The target is an NlpC/P60 domain-containing protein: MTVAVDTISRNALRWADEHLDSTAYTTRCLAFVEDAIERANEVEIFGGDYAGESADRYGATHTADPAPPGAFVFYRSVGDIEGIRRDWGHVGLSMGDGRVIHAWDRVRVDEASALASLSPAPGWEPLSFRGWTPLSRILEGSRPATWTTDAATAAAHQQAQWLEQDRRGSAPTR

The starting binder is a nanobody, numbered sequentially along its chain: QVQLVESGGGLVQAEGSLRLSCLVSGDISGPYVMGWYRQAPGKQREFVARIGPDGDTGYADSVRGRFTISKDNSKKTLYLQMGSLQPEDTAVYYCRLESFIKYWGQGTQVTVSS

This is the structural model for those sequences.
Amino acid sequence: MTVAVDTISRNALRWADEHLDSTAYTTRCLAFVEDAIERANEVEIFGGDYAGESADRYGATHTADPAPPGAFVFYRSVGDIEGIRRDWGHVGLSMGDGRVIHAWDRVRVDEASALASLSPAPGWEPLSFRGWTPLSRILEGSRPATWTTDAATAAAHQQAQWLEQDRRGSAPTR
Amino acid sequence: QVQLVESGGGLVQAEGSLRLSCLVSGDISGPYVMGWYRQAPGKQREFVARIGPDGDTGYADSVRGRFTISKDNSKKTLYLQMGSLQPEDTAVYYCRLESFIKYWGQGTQVTVSS
Repeated sequence: MTVAVDTISRNALRWADEHLDSTAYTTRCLAFVEDAIERANEVEIFGGDYAGESADRYGATHTADPAPPGAFVFYRSVGDIEGIRRDWGHVGLSMGDGRVIHAWDRVRVDEASALASLSPAPGWEPLSFRGWTPLSRILEGSRPATWTTDAATAAAHQQAQWLEQDRRGSAPTR
Repeated sequence: QVQLVESGGGLVQAEGSLRLSCLVSGDISGPYVMGWYRQAPGKQREFVARIGPDGDTGYADSVRGRFTISKDNSKKTLYLQMGSLQPEDTAVYYCRLESFIKYWGQGTQVTVSS
């Protein structure tokens, strides 16, 4: 392998940092962390259809603080989507120093323990820590992929487009 | 409930063309990305193409220059124009909509004969 796991995590965290304050990933926490790995490293990874399912598939069983850089840090996030109440989950990318970069109302950095204090959407329970999955596990079964979309450019365009939709009375749900 | 229904698959000879469609029904809050994935028998599902809400696109290297993703918001339909088809493109093609969760269609079979 010509690229070490620590190189992959550094690339992903740099990509994620370049997206700070972006609203392109609002309500898409899993997509954010997956894009950070995939776009920065030209790979495709395979998780679940939502954060909670990804936690199940990867086995988010590690709890030691801090999670290593590039780990996926999972939280329970219980609420209703399409009439189904379940732990849909929330996920962020570990920075290796006890902080997590993640897509909430915007891409932001919070202490891993502080995510439980974020105000949930109406009808949702506050986040509670579940566990984390090391990047080496995330990369199991990954495949090379080339991504030509500039995620930073797409994020900026999405933010502008979303603001237009919001002015017309459509609001995002969390 | 969000539903995705693909159509347009079929049997085609190598170097031929097909156009896939994906009809979206239901309401989706917030920004979302749509895309096409494919899965050949015995293989993992793989990324093919994606289009963001601003119309920005991305493609897997294996299809770049041969496939074009587009959408028609008035018809709530996603398209994949596939040209220069090769036997290696044989797969079930899935429409995907990525919002809070990932929604998948049931898939449409594309078979490319040599």

All structures and binding outcomes here are computational predictions, and none has been tested in the lab.

## Two glycines in CDR2

What is G52->A/G55->K likely to do to binding? Likely nothing much, so the starting design remains the template, our best design so far. Neither binder position makes steady target contact before or after. Nearby, the binder's D54 lets go of the target's H157 at little apparent cost.

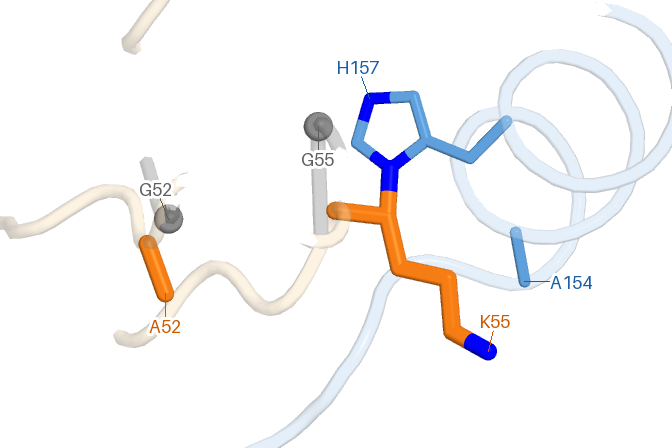
G52->A/G55->K near the target's A154 and H157, with old side chains in gray, new ones in orange and target residues in blue. In every panel, a dashed line is a polar contact in that particular model; some don't hold up in repeat predictions, and the text doesn't count them.

## Valine, leucine and arginine

Is T57->V/I101->L/K102->R predicted to help, hinder or do neither? It hinders badly, leaving no reliable binding pose. In the template's CDR3, I101 rests against the target's Y50 and W88, while K102 forms a salt bridge with target E34 and hydrogen-bonds to the backbone of G48 and D49. Arginine keeps the charge but may not fit that geometry, though any of the replacements could be responsible.

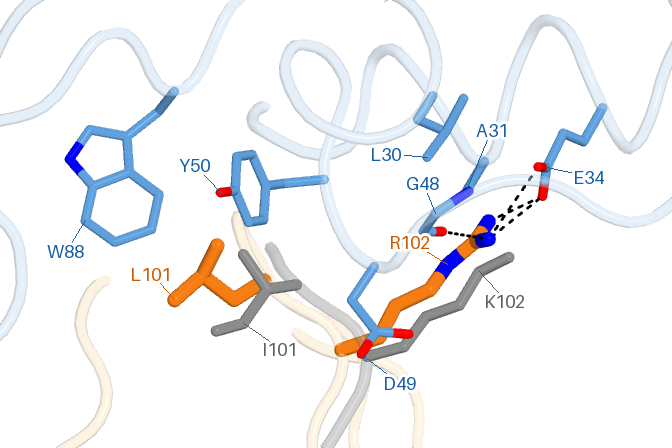
I101->L/K102->R beside the target's E34, G48, D49, Y50 and W88.

## Positions 50, 56 and 100

Does R50->G/D56->I/F100->W retain less predicted affinity than the template? Yes, far less, and the model cannot place it with confidence. The binder's F100 normally nestles among the target's T27, I81, W88 and W124, where tryptophan may be too bulky. Glycine also strips away the side chain that R50 lays against target W147.

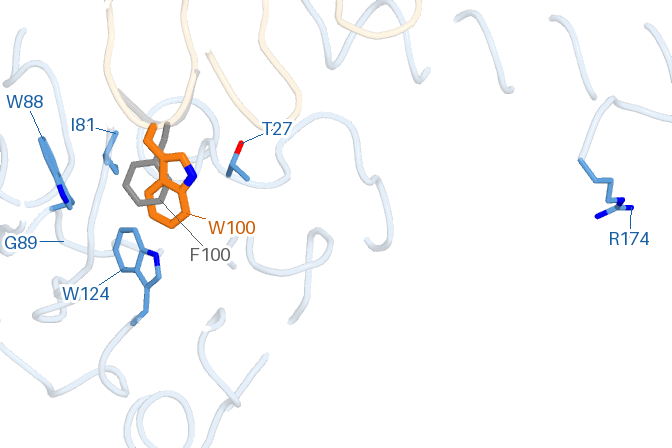
F100->W among the target's T27, I81, W88 and W124.

## Asparagine, leucine and histidine

What should we expect from D56->N/E98->L/F100->H? Much weaker predicted binding, with no convincing pose. Leucine cannot reproduce the salt bridge between the binder's E98 and the target's R28, and histidine brings a more polar ring to F100's hydrophobic site. Either change could plausibly unseat CDR3.

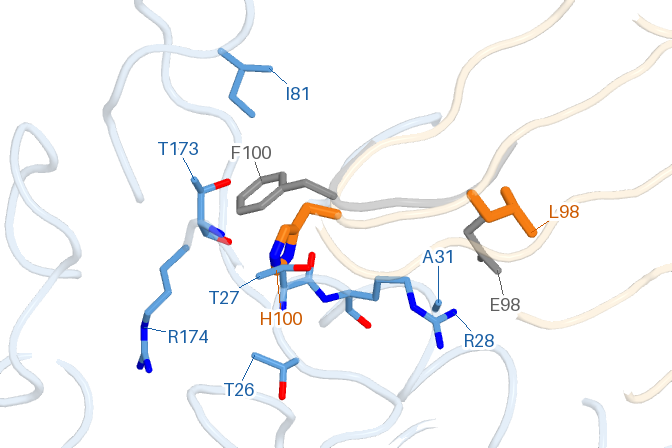
E98->L/F100->H overlaid on the template's pose, near the target's T27, R28, A31 and I81.

## A pair in CDR1 and CDR2

Is Y32->H/T57->V a help or a hindrance to modelled binding? A hindrance, and the pose shifts. The binder's H32 only grazes target R28, while position 57 trades a backbone hydrogen bond to target T149 for one to T148. Contacts with the target's F46 and H157 disappear, so the cost may lie in the repositioning as a whole.

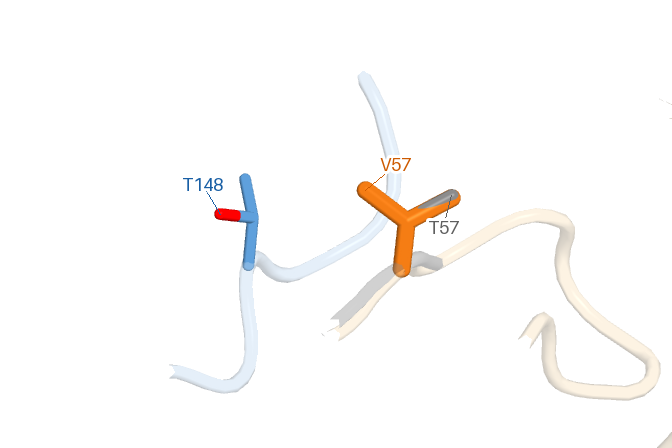
T57->V beside the target's T148, with the template overlaid on the variant.

## Two acidic residues

Does D56->S/E98->Y have less predicted affinity than the template? Yes, far less, with no dependable pose. The binder's D56 lay against target T149, and E98 paired with target R28. Tyrosine removes an awkward negative charge near the target's E34, but it also sacrifices the salt bridge and adds a large ring.

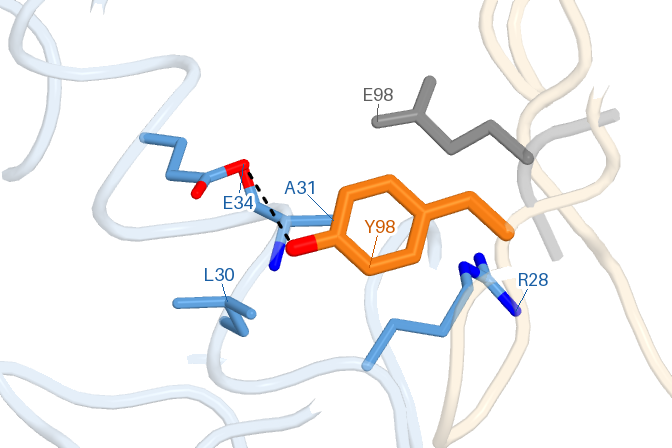
E98->Y beside the target's R28, L30, A31 and E34.

## Positions 58 and 98

What is G58->S/E98->Y likely to do to binding? Likely diminish it sharply, as again no trustworthy pose emerges. The binder's G58 only skimmed the target's T148 and T149. A second large drop with E98->Y, now with a different partner, points toward the lost pairing with target R28, although it doesn't isolate it.

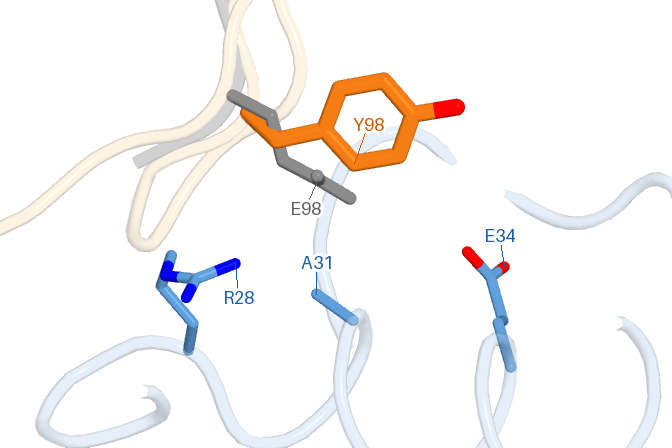
E98->Y near the target's R28, A31 and E34.

## Methionine, threonine and tryptophan

What's the computed verdict on P53->M/D54->T/F100->W? A major hindrance, with the binder's placement left uncertain. Its P53 hardly reached the target, while D54 hydrogen-bonded to target H157. That bond proved dispensable earlier, which makes the larger ring at binder position 100 a reasonable suspect.

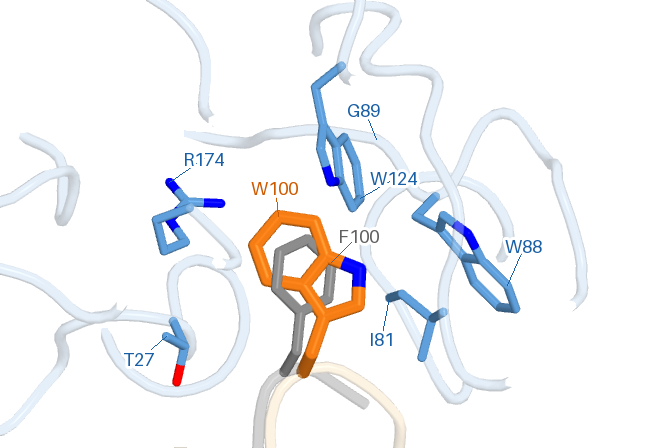
F100->W beside the target's I81, W88, G89 and W124.

## Positions 57, 98 and 100

Does T57->N/E98->L/F100->I give up predicted affinity? Yes, a great deal, and no credible complex forms. Isoleucine keeps binder position 100 hydrophobic, but a branched chain may fit poorly where a flat ring met the target's W88 and W124. The salt bridge to target R28 is also impossible again, so the effects cannot be separated.

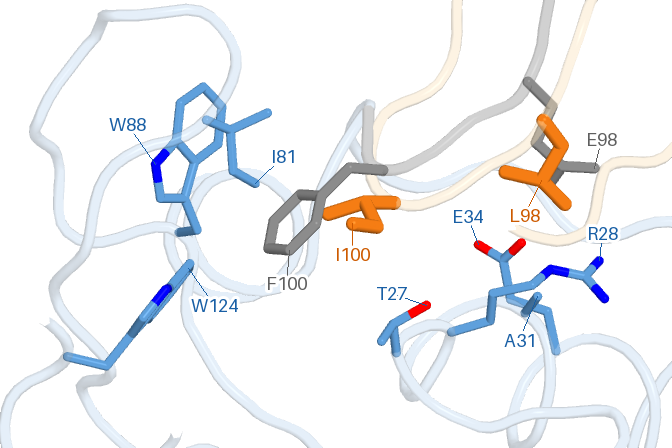
E98->L/F100->I near the target's R28, A31, I81, W88 and W124.

## A serine and a tyrosine

How is S29->R/Y103->M likely to affect binding? It likely weakens it greatly, with no well-defined pose. The binder's S29 had no lasting target contact, whereas Y103 both leaned on and hydrogen-bonded to the target's E82. Methionine has neither the ring nor the hydroxyl, which may explain the loss, though the new arginine could contribute.

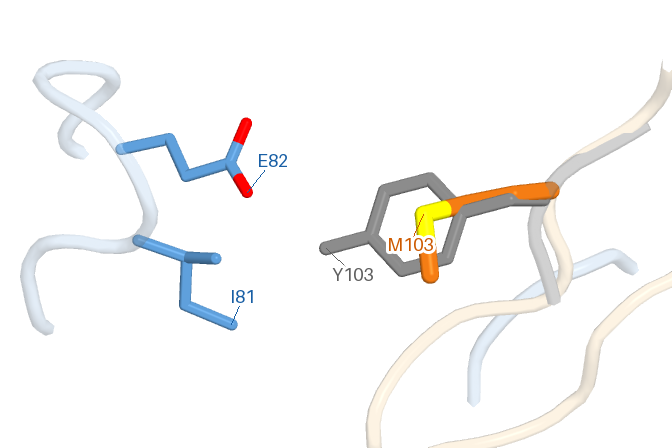
Y103->M beside the target's I81 and E82.

## Three replacements in CDR2

Does P53->S/D56->M/G58->E help or hinder predicted binding? It helps greatly, and this variant becomes the template. Where glycine offered no side chain, the binder's E58 forms a salt bridge with the target's helical R39 and a hydrogen bond to T149. M56 keeps contact with target T149 and reaches A154, while S53 makes no steady contact. The binder's framework D61 also gains hydrogen bonds to the target's T146 and T148.

The new charge pair is an appealing explanation, especially since R39 already sits close to the binder's like-charged R50. Still, the replacements arrive together and share the credit.

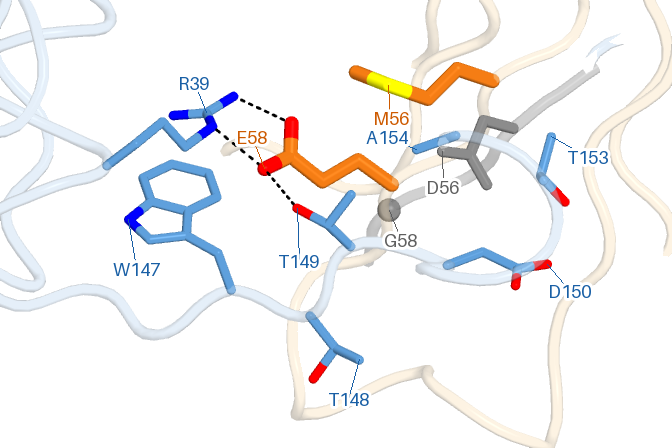
D56->M/G58->E against the target's R39, W147, T149 and A154.

## Arginine, glycine and leucine

Does T57->R/E58->G/K102->L retain less predicted affinity than the new template? Yes, far less. The binder adopts a different pose, in which none of these positions holds steady contact. Gone are the binder's salt bridges from E58 to target R39 and from K102 to target E34, along with T57's backbone bond to target D150. Removing anchors from both CDR2 and CDR3 probably leaves too little to hold the original orientation.

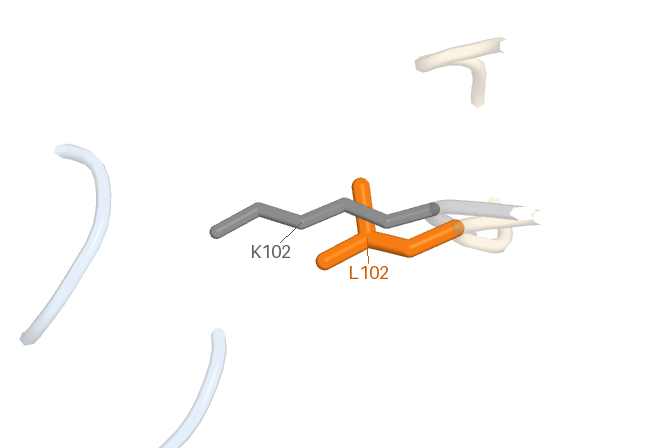
K102->L with the template overlaid on the variant and no target residue near enough to draw.

## Positions 58, 99 and 101

What is E58->G/S99->L/I101->F likely to do to binding? Likely reduce it severely, as the model finds no pose it trusts. Glycine again forfeits the salt bridge to target R39. The starting design bound in the model with glycine here, however, so the bulkier CDR3 may matter too: phenylalanine could crowd the target's I81 and W88, where I101 sat.

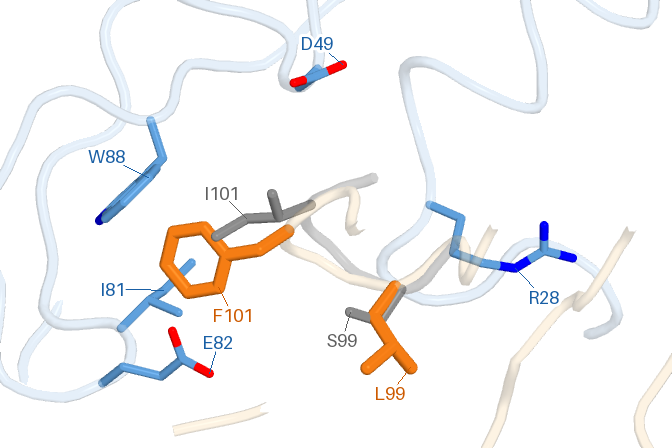
S99->L/I101->F overlaid on the template's pose, near the target's R28, D49, I81 and W88.

## Positions 54 and 99

Is D54->N/S99->D a help, a hindrance or neither in the model? A hindrance. The binder's N54 only brushes the target's H157, which D54 rested against, and D99 stays as marginal to target T27 and R28 as serine was. Farther off, the binder's D61 loses hydrogen bonds to target T146 and T148. The local contacts offer no clear cause.

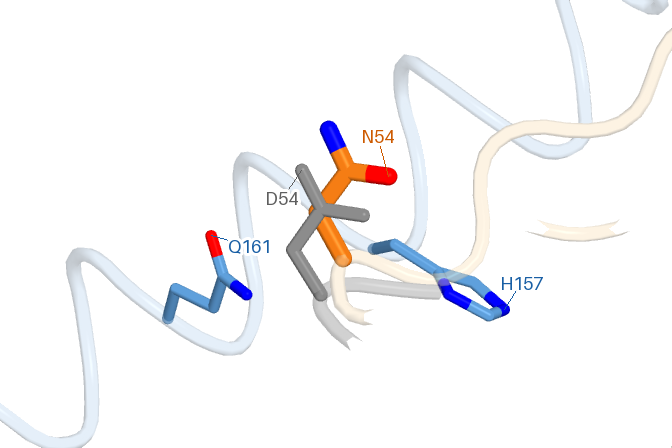
D54->N beside the target's H157 and Q161.

## Positions 54 and 57

Does D54->N/T57->H hold less predicted affinity than the template? No, about the same, and the template stays. The binder's N54 loses steady contact, H57 gives up the backbone bond to target D150, and D61 sheds the same bonds as before. These contacts seem negotiable, which hints that S99->D caused the previous drop, unless histidine compensates here.

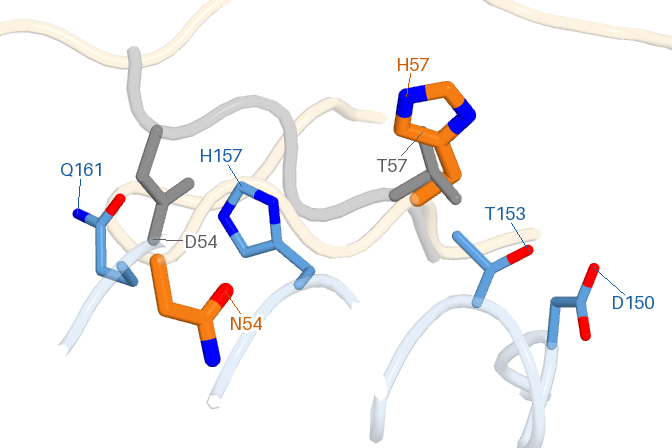
D54->N/T57->H near the target's D150, T153, H157 and Q161.

## Isoleucine, tyrosine and methionine

What is the likely effect of R50->I/E58->Y/Y59->M on binding? A steep decline, without a settled pose. In the template, the binder's R50 pairs with target D35 and E58 with target R39. Uncharged replacements can make neither salt bridge, which probably matters more than the change at Y59, whose bond to target T148 uses only backbone atoms.

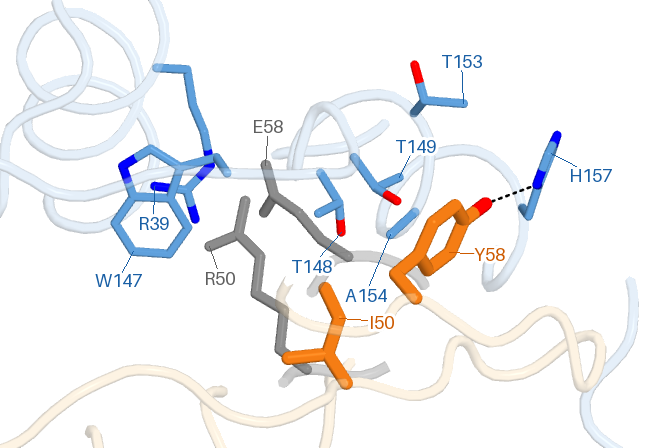
R50->I/E58->Y near the target's R39, W147, T148 and T149.

## Two small hydroxyl side chains

Is S53->T/Y59->S predicted to help or hinder? It helps, and this variant becomes the template. The binder's S59 keeps the backbone bond to target T148 and adds a hydrogen bond to D150, while its neighbor T57 gains bonds to target D150 and T153. A short hydroxyl side chain seems well suited to this polar stretch. T53 makes no steady contact, so serine is the likelier contributor, though it is not tested alone.

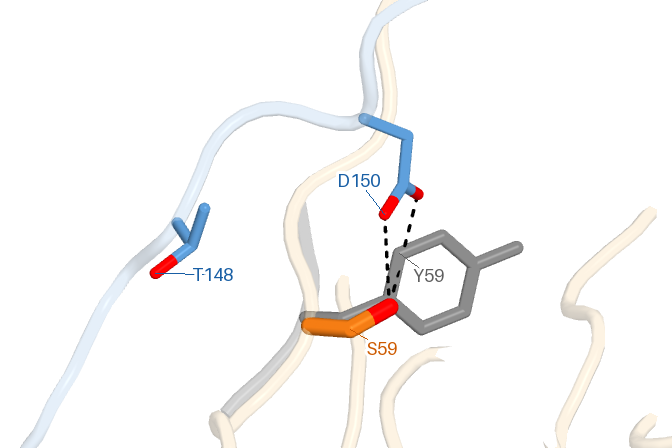
Y59->S beside the target's T148 and D150.

## Two arginines and a tyrosine

Does E58->R/S99->Y/I101->R retain less predicted affinity than the template? Yes, far less, and the pose shifts. The binder's R58 puts a positive charge beside target R39, turning attraction into likely repulsion, and T57 loses its bonds to target D150. R101 finds a salt bridge with target D49, but leaves I81 and W88 and approaches the like-charged R86. Y99 remains peripheral.

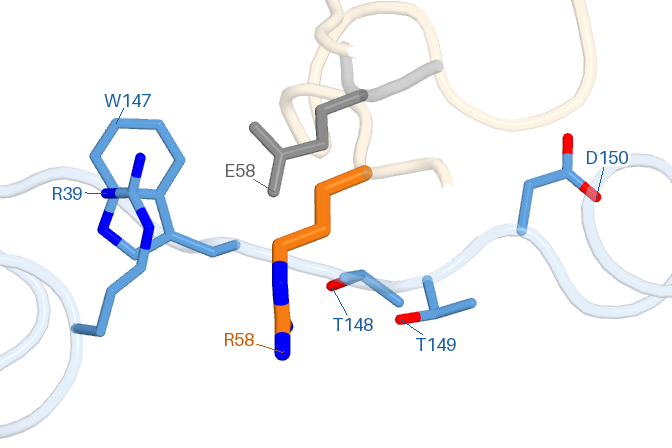
E58->R beside the target's R39, W147, T148 and D150.

## What this target wants

The best design carries P53->T/D56->M/G58->E/Y59->S, all in CDR2, and is predicted to bind far better than the start: QVQLVESGGGLVQAEGSLRLSCLVSGDISGPYVMGWYRQAPGKQREFVARIGTDGMTESADSVRGRFTISKDNSKKTLYLQMGSLQPEDTAVYYCRLESFIKYWGQGTQVTVSS

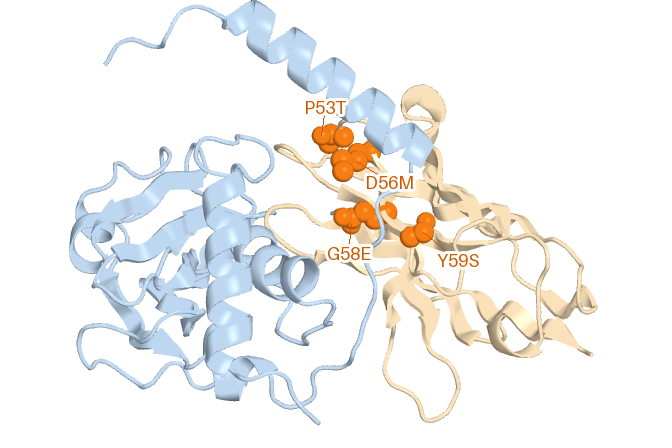
The final complex, with the target in pale blue, the binder in pale orange and side chains that differ from the start as orange spheres.

In CDR3, the predictions favor keeping the starting chemistry. The binder's E98 pairs with target R28, K102 holds target E34 and the G48–D49 backbone, and Y103 hydrogen-bonds to target E82. F100 and I101 supply a phenyl ring and an aliphatic side chain for the hydrophobic surface around target I81 and W88.

In CDR2, they favor complementary charges, with the binder's R50 facing target D35 and E58 facing target R39. Methionine at binder position 56, finally resting on target H157, and small hydroxyl residues at 57 and 59, near target D150, complete that side, though 57 can tolerate histidine. The framework adds support, with the binder's E46 on target R143, F47 on W147, and D61 along T146 and T148.

The predictions argue against removing these salt bridges, placing another positive charge beside target R39, or reshaping CDR3, even conservatively. Binder positions 52 to 55 look more forgiving. Because every variant combines replacements, these preferences are inferences from recurring patterns.